# Antibody substitutions against a Rhodospirillales carrier domain

The target is a carrier domain-containing protein from Rhodospirillales.

Target sequence: MENKKSVIPALIEFFHEELGVESAALAVDRSLFKSGLLQSIDFIMTVAFLEEEFVVSIPSEMREADKMDTIAQIAELIGALKP

Starting antibody, with heavy (HC) and light (LC) chains each numbered sequentially: VH: QVQLQESGPGLVAPSQSLSITCTVSGFSLTSYNVNWVRQPPGKGLEWLGMILGDGSTYYNSALKSRLSISKDNSKSQVFLKMNSLHTDDTARYYCARDPNNILDYWGQGTTVTVSS VL: DIVLTQSPASLSASVGETVTITCRASGNIEDLLAWYQQKQGKSPQLLVYYASRLADGVPSRFSGSGSGTQYSLKINSLQPDDFGSYYCQHPGNPSTFGGGTKLEIK

Predicted complex (target, then binder):
């Protein structure tokens, strides 16, 4: 059975519930890491969450803030990796 | 009870500026984003821009040079300003609440007519 | 920028029929798509968000589906109150609306 979870709602929930980010701060094109809204430890936790939740392996060259700095960028990456 | 209410000038001359106020109640402007959307008569919806809880703004790229969105959190008011009006700016203007990338409550809208 | 293309632009249907409206995105939007209903002379109202979740108070005869670049709104067993215009929306920057679909009584 294919993974039917939607990336953006799950990521918004993770940021809000696990990382304590206000929902209104989570506009899909807002800078997460370069802006300082989220820190380096949060990036590591986000990668771990994505790989576990969506059963994907994020290539090491894509594990950079400038490639994963917005919810929209992350969702595009994960959508390309899902089966 | 969540409410949004737009208030604008009604009739404005070309080349002038438009100012519309969105007054909200039942929620805090620091906890929710607000979007502006317009609808020309008989046509579809066009997104204009948004202001986030922290005051950051984003604009429709085609209109960005003429638009400004601001707010006063303590007065529960969001402001839309548009310069250099043209008759094509005639539309009904809406503000809408945005908790997390959806527009869950809309105002009733205010009609602005740009005419000599 | 993402462009949303709705089809059809208009359709006529009878009470009791089932209709489907489509929204195609110019790029993968990962289910970040909402549907709004606008009755004549009224403000838009949220029907569906995140492609398939019903907003509070929306009857279950409305359903959203799709993934990637192709999305649909289905209205089962049309009621008189369902006639009006429907818009899809992607809230990216810039946020964008589809061109709309006008649903008229046959």
């Amino acid at each position: 059975m294919e993974n039917k979870k939607s990336v953006i709602p799950a990521l918004i929930e993770f940021f809000h519930e696990e990382l304590g980010v206000e929902s209104a701060a989570l506009a899909v094109d807002r800078s997460l890491f370069k802006s300082g809204l989220l820190q380096s430890i949060d990036f590591i936790m986000t990668v771990a969450f994505l790989e576990e939740e969506f059963v994907v392996s994020i290539p090491s060259e894509m594990r950079e803030a400038d490639k994963m700095d917005t919810i929209a960028q992350i969702a595009e990456l994960i959508g390309a990796l899902k089966p | 009870q969540v409410q949004l209410q737009e208030s604008g000038p009604g009739l404005v001359a070309p080349s002038q500026s438009l100012s519309i106020t969105c007054t909200v109640s039942g929620f805090s402007l620091t906890s929710y984003n607000v979007n502006w959307v317009r609808q020309p008569p008989g046509k579809g919806l066009e997104w204009l821009g948004m202001i986030l809880g922290d005051g950051s703004t984003y604009y429709n790229s085609a209109l960005k040079s003429r638009l400004s969105i601001s707010k006063d959190n303590s007065k529960s008011q969001v402001f839309l300003k548009m310069n250099s009006l043209h008759t094509d700016d005639t539309a009904r203007y809406y503000c809408a609440r945005d908790p997390n990338n959806i527009l869950d409550y809309w105002g009733q809208g205010t009609t602005v007519t740009v005419s000599s | 920028d993402i462009v949303l293309t709705q089809s059809p632009a208009s359709l006529s249907a009878s009470v009791g029929e089932t209709v489907t409206i489509t929204c195609r995105a110019s790029g993968n939007i990962e289910d970040l798509l909402a549907w709004y209903q606008q009755k004549q002379g009224k403000s838009p109202q949220l029907l569906v968000y995140y492609a398939s979740r019903l907003a509070d108070g929306v009857p279950s005869r409305f359903s959203g589906s799709g993934s990637g670049t192709q999305y649909s709104l289905k209205i089962n067993s049309l009621q008189p109150d369902d006639f009006g215009s429907y818009y899809c929306q992607h809230p990216g920057n810039p946020s964008t609306f589809g061109g709309g679909t006008k649903l008229e009584i046959k």

Every structure and change in binding described here is a prediction, not a measurement.

## Round 1: LC E30K/D31F/Y50L

Problem: What happens with LC E30K/D31F/Y50L, spanning CDR-L1 and CDR-L2?

Solution: The variant comes out far behind the start in the prediction. Originally, LC E30 forms a salt bridge with target K82, LC D31 hydrogen-bonds to target S6, and LC Y50 rests on target P9. The variant has no reliable pose, and the three effects cannot be separated.

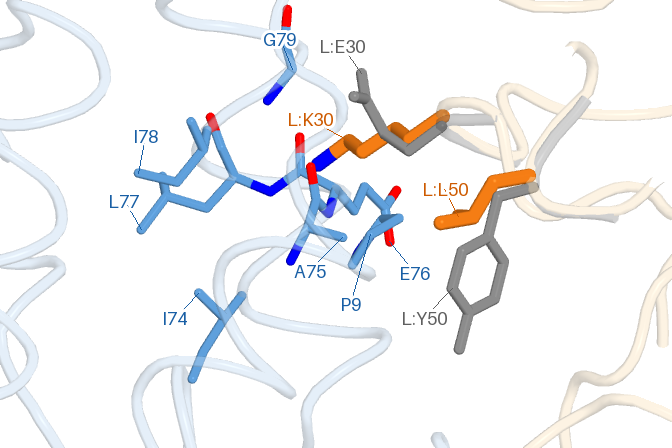
LC E30K and Y50L, overlaid on the earlier pose near target P9 and A75, with old side chains gray, new ones orange and target residues blue. Throughout, dashed lines are the polar contacts of just the one model drawn; the text counts only contacts that most of the models share.

## Round 2: HC N101P

Problem: Does proline suit CDR-H3, as HC N101P?

Solution: It falls far behind in the prediction. HC N101 hydrogen-bonds to the backbone of target L26 and V28. Proline cannot donate hydrogen bonds and constrains the loop, which may be why no dependable pose emerges.

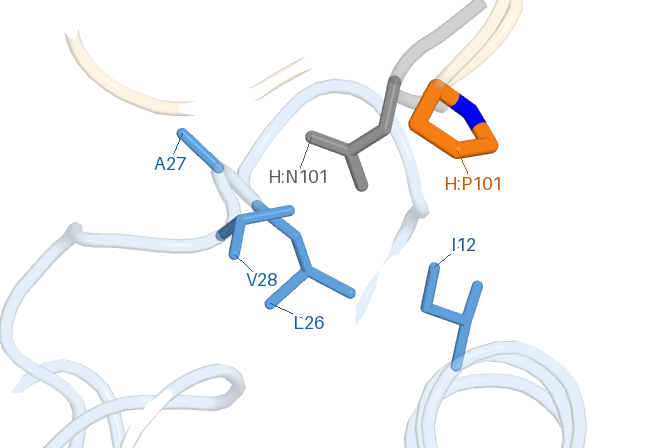
HC N101P beside target L26, A27 and V28.

## Round 3: HC N101W and LC G92N/N93Y

Problem: How does HC N101W fare alongside LC G92N/N93Y in CDR-L3?

Solution: The prediction puts the trio far behind. HC N101 and LC N93 originally hold the target's L26–D29 loop, which LC G92 only grazes. Larger side chains might crowd it, but the new pose is too uncertain to tell.

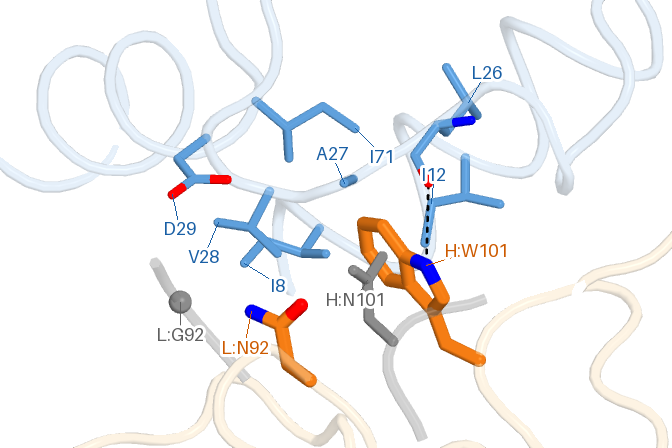
HC N101W and LC G92N near target L26, V28 and D29.

## Round 4: HC N100L

Problem: What does HC N100L do in CDR-H3?

Solution: On its own, it comes out far behind in the prediction. The asparagine lies against target S23. Leucine is similar in size but nonpolar, and with no trustworthy pose, contacts cannot explain the loss.

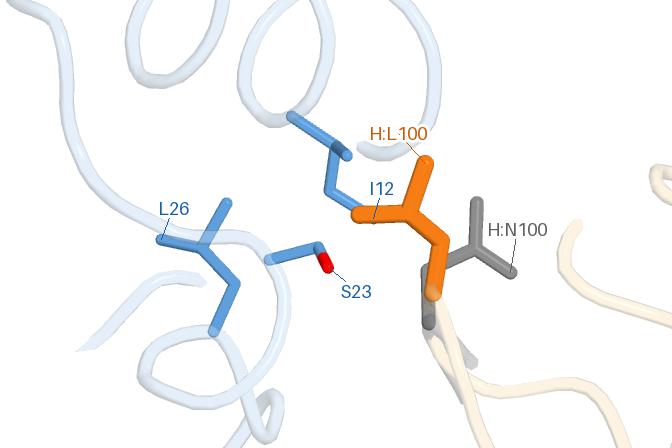
HC N100L near target I12, S23 and L26.

## Round 5: LC E30T

Problem: Can a shorter, neutral residue serve in CDR-L1, as LC E30T?

Solution: The variant trails far behind in the prediction. The glutamate touches target A75 and pairs with target K82. Threonine may lack the reach for this surface, though its placement is unresolved.

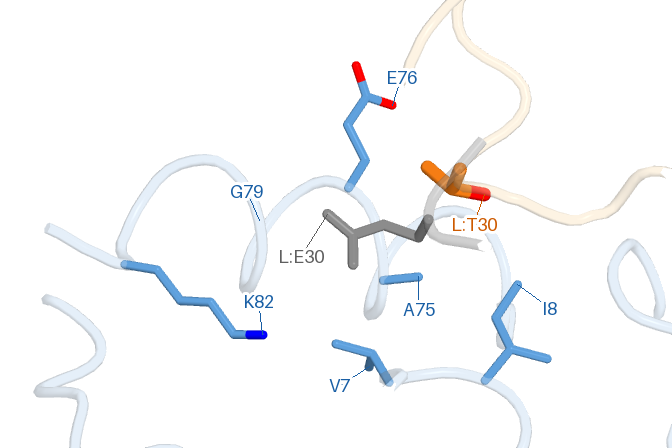
LC E30T near target A75 and K82.

## Round 6: HC N101V

Problem: How does a small branched residue fare, as HC N101V?

Solution: It comes out about level in the prediction. Valine trades the hydrogen bonds to target L26 and V28 for packing against V28. HC N33 switches its hydrogen bond from target A24 to L26, HC G53 bonds to target A24, and HC M50 meets target A27. These gains plausibly offset the losses, and the start remains the best design so far.

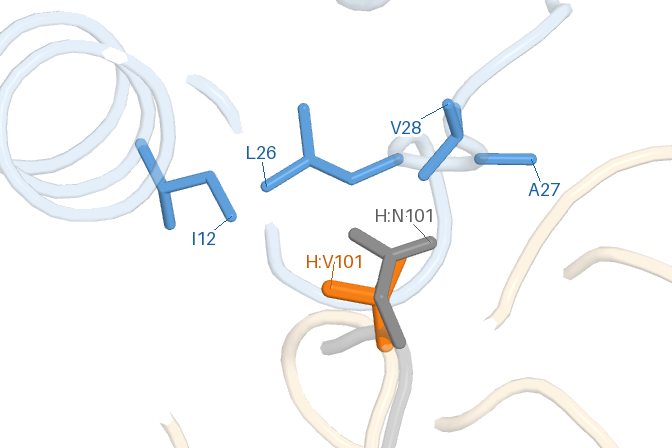
HC N101V beside target L26 and V28.

## Round 7: LC G92R

Problem: What follows from a positive charge in CDR-L3, LC G92R?

Solution: The prediction is essentially unchanged. Where glycine made little contact, arginine leans on target V28 and forms a salt bridge with target D29. However, LC E30 loses its bridge to target K82, so the changes may cancel. The substitution is not kept.

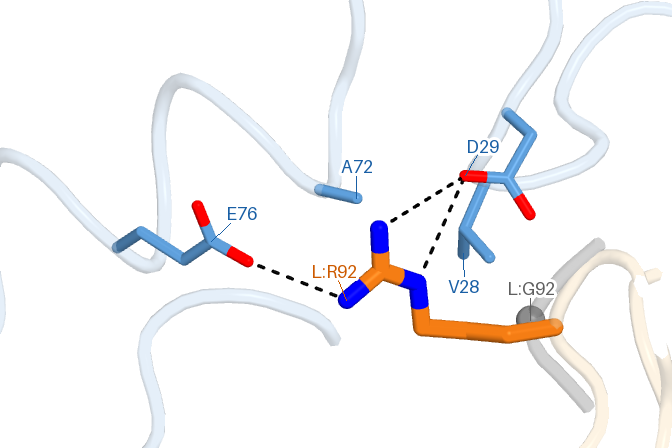
LC G92R near target V28 and D29.

## Round 8: HC D54N/P99Q and LC L32F

Problem: How do HC D54N/P99Q and LC L32F behave together?

Solution: They come out behind in the prediction. Originally, HC D54 in CDR-H2 pairs with target R30, HC P99 skims target S23 and A24, and LC L32 sits against target I8 and V28. Lost charge or added bulk could matter, but the pose is uncertain and no substitution is isolated.

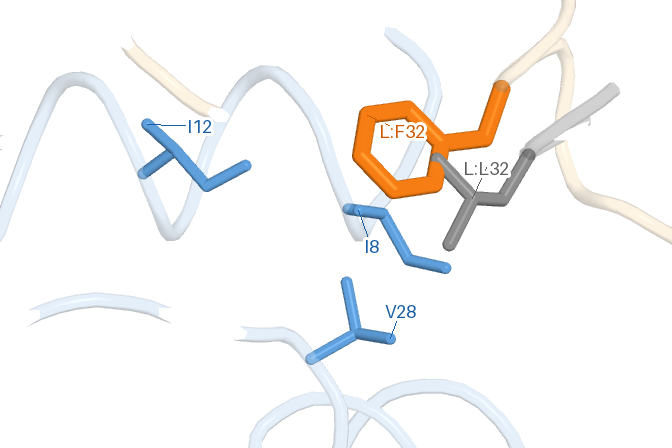
LC L32F near target I8, I12 and V28.

## Round 9: LC I29L/Y50H/G92L

Problem: What about LC I29L/Y50H/G92L, one change in each LC loop?

Solution: This set lands far behind in the prediction. Of the original residues, only LC Y50 makes substantial contact, on target P9. Histidine offers a smaller, more polar ring, but without a credible pose the cause stays open.

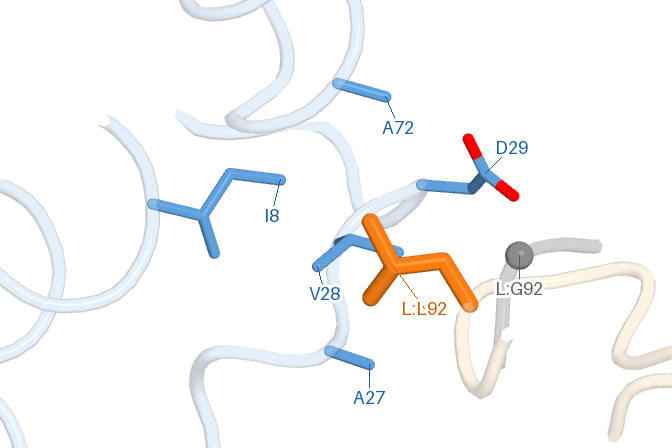
LC G92L, overlaid on the earlier pose near target V28 and D29.

## Round 10: HC P99V/N100L/N101V

Problem: What happens when CDR-H3 takes HC P99V/N100L/N101V?

Solution: The combination comes out far ahead in the prediction and becomes the best design so far. HC L100 extends the old contact with target S23 to I12 and H16, and its backbone hydrogen-bonds to S23. HC V101 gives up the asparagine's hydrogen bonds and settles on target I12, while HC V99, like the proline, scarcely touches the target. Nearby, HC S31 bonds to the backbone of target A24, and HC N33 moves from A24 to S23 and L26.

Nonpolar side chains suit the surface around target I12. Yet HC N100L alone was far behind and N101V alone was level, so the gain appears to depend on context. Removing proline may let the loop settle differently, but P99V is never tested alone.

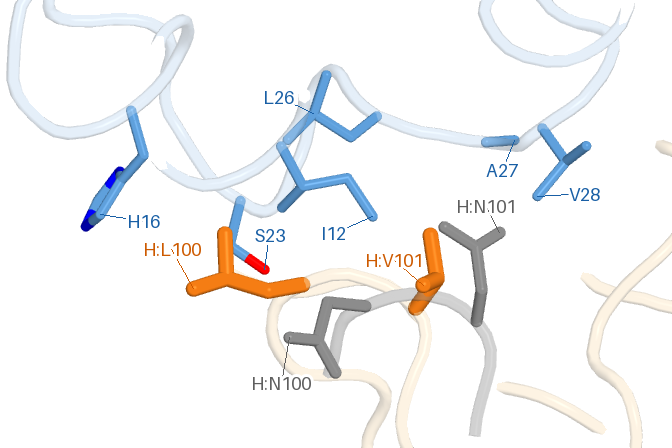
HC N100L and N101V near target I12, H16 and S23.

## Round 11: LC Y50M

Problem: Can a flexible side chain replace the CDR-L2 ring, as LC Y50M?

Solution: Methionine comes out behind in the prediction. Both residues contact target P9 and I12, so the contacts do not explain the drop. A flat, rigid ring may simply fit there more closely.

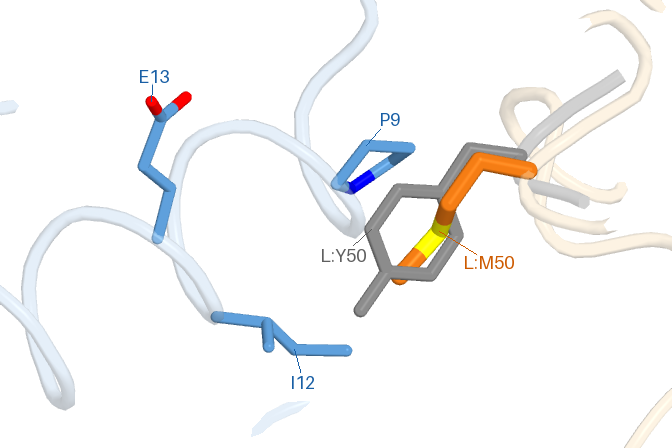
LC Y50M beside target P9 and I12.

## Round 12: HC V101R

Problem: How does a long, charged residue fare, as HC V101R?

Solution: It drops far behind in the prediction. Arginine still touches target I12, while HC Y58 replaces HC M50 against target A27. A bulky charge with no salt-bridge partner probably fits this nonpolar spot poorly.

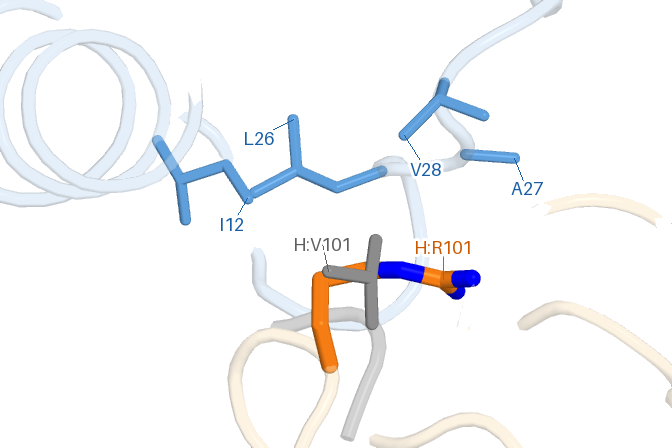
HC V101R near target I12, L26 and V28.

## Round 13: LC I29M

Problem: Does LC I29M in CDR-L1 make a difference?

Solution: It comes out ahead in the prediction and is carried forward. Both residues only brush target I8, so direct contact cannot account for the gain. An effect on loop shape is possible.

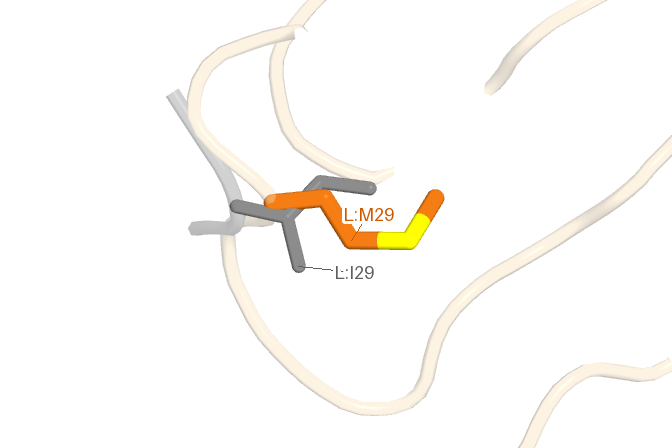
LC I29M, with no target residue close enough to be drawn.

## Round 14: LC E30Y

Problem: What does an aromatic ring do in CDR-L1, as LC E30Y?

Solution: Tyrosine moves ahead in the prediction and joins the best design so far. By now LC E30 lies against target V7 and I8, hydrogen-bonding to the V7 backbone. LC Y30 keeps that packing, extends it to target A75 and E76, and hydrogen-bonds instead to E76 and the I8 backbone. Elsewhere, HC Y32, LC D31 and LC Y50 gain contact with target S23, P9 and I12, respectively. A broad ring with a polar tip seems to suit this mixed surface.

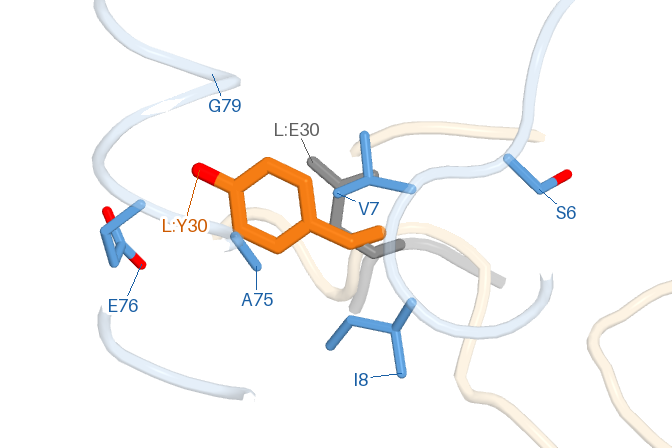
LC E30Y among target V7, I8, A75 and E76.

## Round 15: LC R53K

Problem: Is lysine interchangeable with arginine in CDR-L2, as LC R53K?

Solution: The two finish about even in the prediction, and arginine stays. LC R53 forms a salt bridge with target E13, whereas lysine makes no lasting contact. The bridge therefore seems to contribute little.

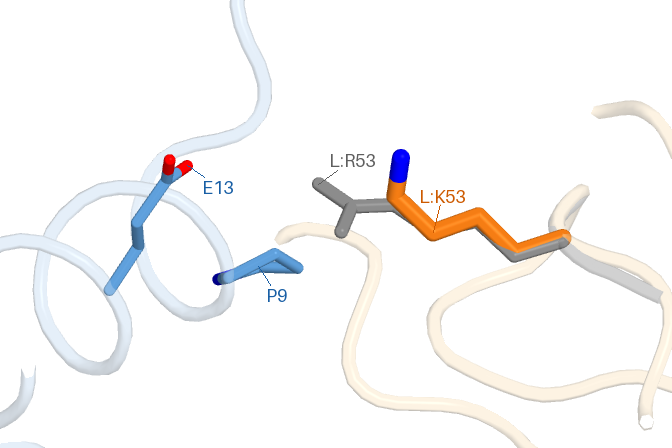
LC R53K near target P9 and E13.

## Round 16: LC Y30G

Problem: What happens without a side chain, as LC Y30G?

Solution: Glycine comes out behind in the prediction. The tyrosine's packing and hydrogen bonds give way to faint contact with target V7, I8 and P9. HC V101 also loses target I12, and LC D31 its packing on target P9, although LC N93 gains a hydrogen bond to target D29. The ring probably helps seat the wider interface.

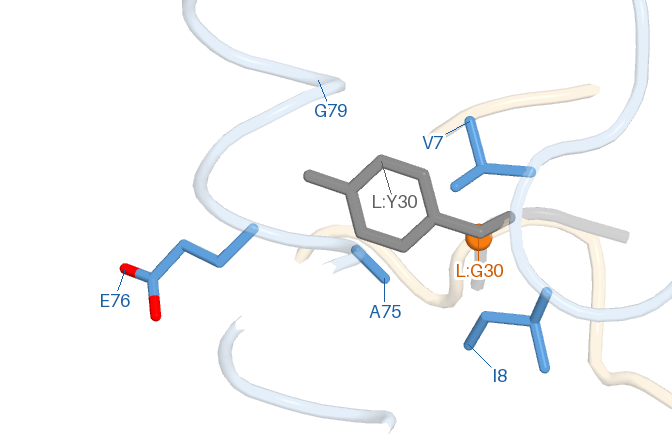
LC Y30G near target V7, I8 and E76.

## Round 17: HC G53F and LC P91K/N93K

Problem: How does HC G53F in CDR-H2 combine with LC P91K/N93K in CDR-L3?

Solution: The prediction leaves this variant far behind, with no convincing pose. Beforehand, HC G53 bonds backbone to backbone with target A24, LC P91 grazes target V28, and LC N93 rests on target D29. Phenylalanine could obstruct the glycine's close approach, but either lysine might also be responsible.

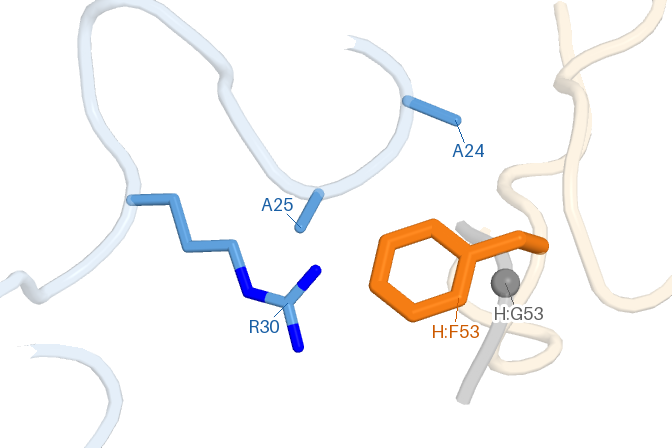
HC G53F near target A24, A25 and R30.

## The final design

The best design overall carries HC P99V/N100L/N101V and LC I29M/E30Y. It comes out far ahead of the start in the prediction, with a confidently modelled interface.

Final sequence: VH: QVQLQESGPGLVAPSQSLSITCTVSGFSLTSYNVNWVRQPPGKGLEWLGMILGDGSTYYNSALKSRLSISKDNSKSQVFLKMNSLHTDDTARYYCARDVLVILDYWGQGTTVTVSS VL: DIVLTQSPASLSASVGETVTITCRASGNMYDLLAWYQQKQGKSPQLLVYYASRLADGVPSRFSGSGSGTQYSLKINSLQPDDFGSYYCQHPGNPSTFGGGTKLEIK

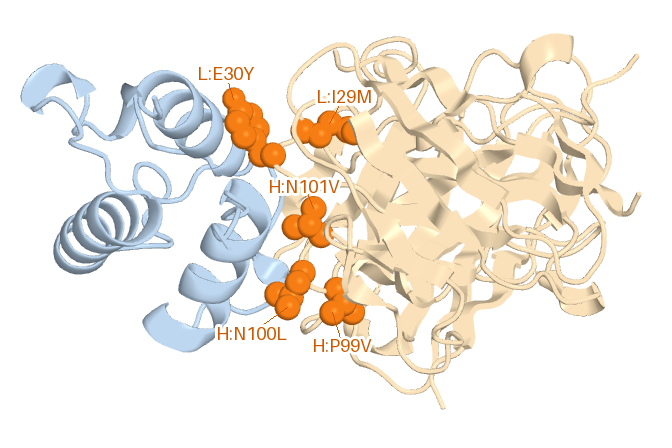
The final complex, with the target pale blue, the antibody pale orange and the changed side chains as orange spheres.

## What this target wants from a binder

The predictions favor nonpolar CDR-H3 residues around target I12, H16 and S23: leucine at HC 100 and compact valine at HC 101, introduced together with valine at HC 99. On the LC, they favor tyrosine at 30, spanning target V7, I8, A75 and E76, tyrosine at 50 over target P9 and I12, and methionine at 29 for reasons that remain unclear.

HC S31, N33 and G53 supply hydrogen bonds to the backbone of the target's S23–L26 stretch, and HC D54 pairs with target R30, although none is tested alone. The additional salt bridges from LC 53 and 92 bring no clear predicted benefit.

The predictions argue against proline or arginine at HC 101, threonine or glycine at LC 30, methionine at LC 50, and leucine at HC 100 without the accompanying changes to its loop.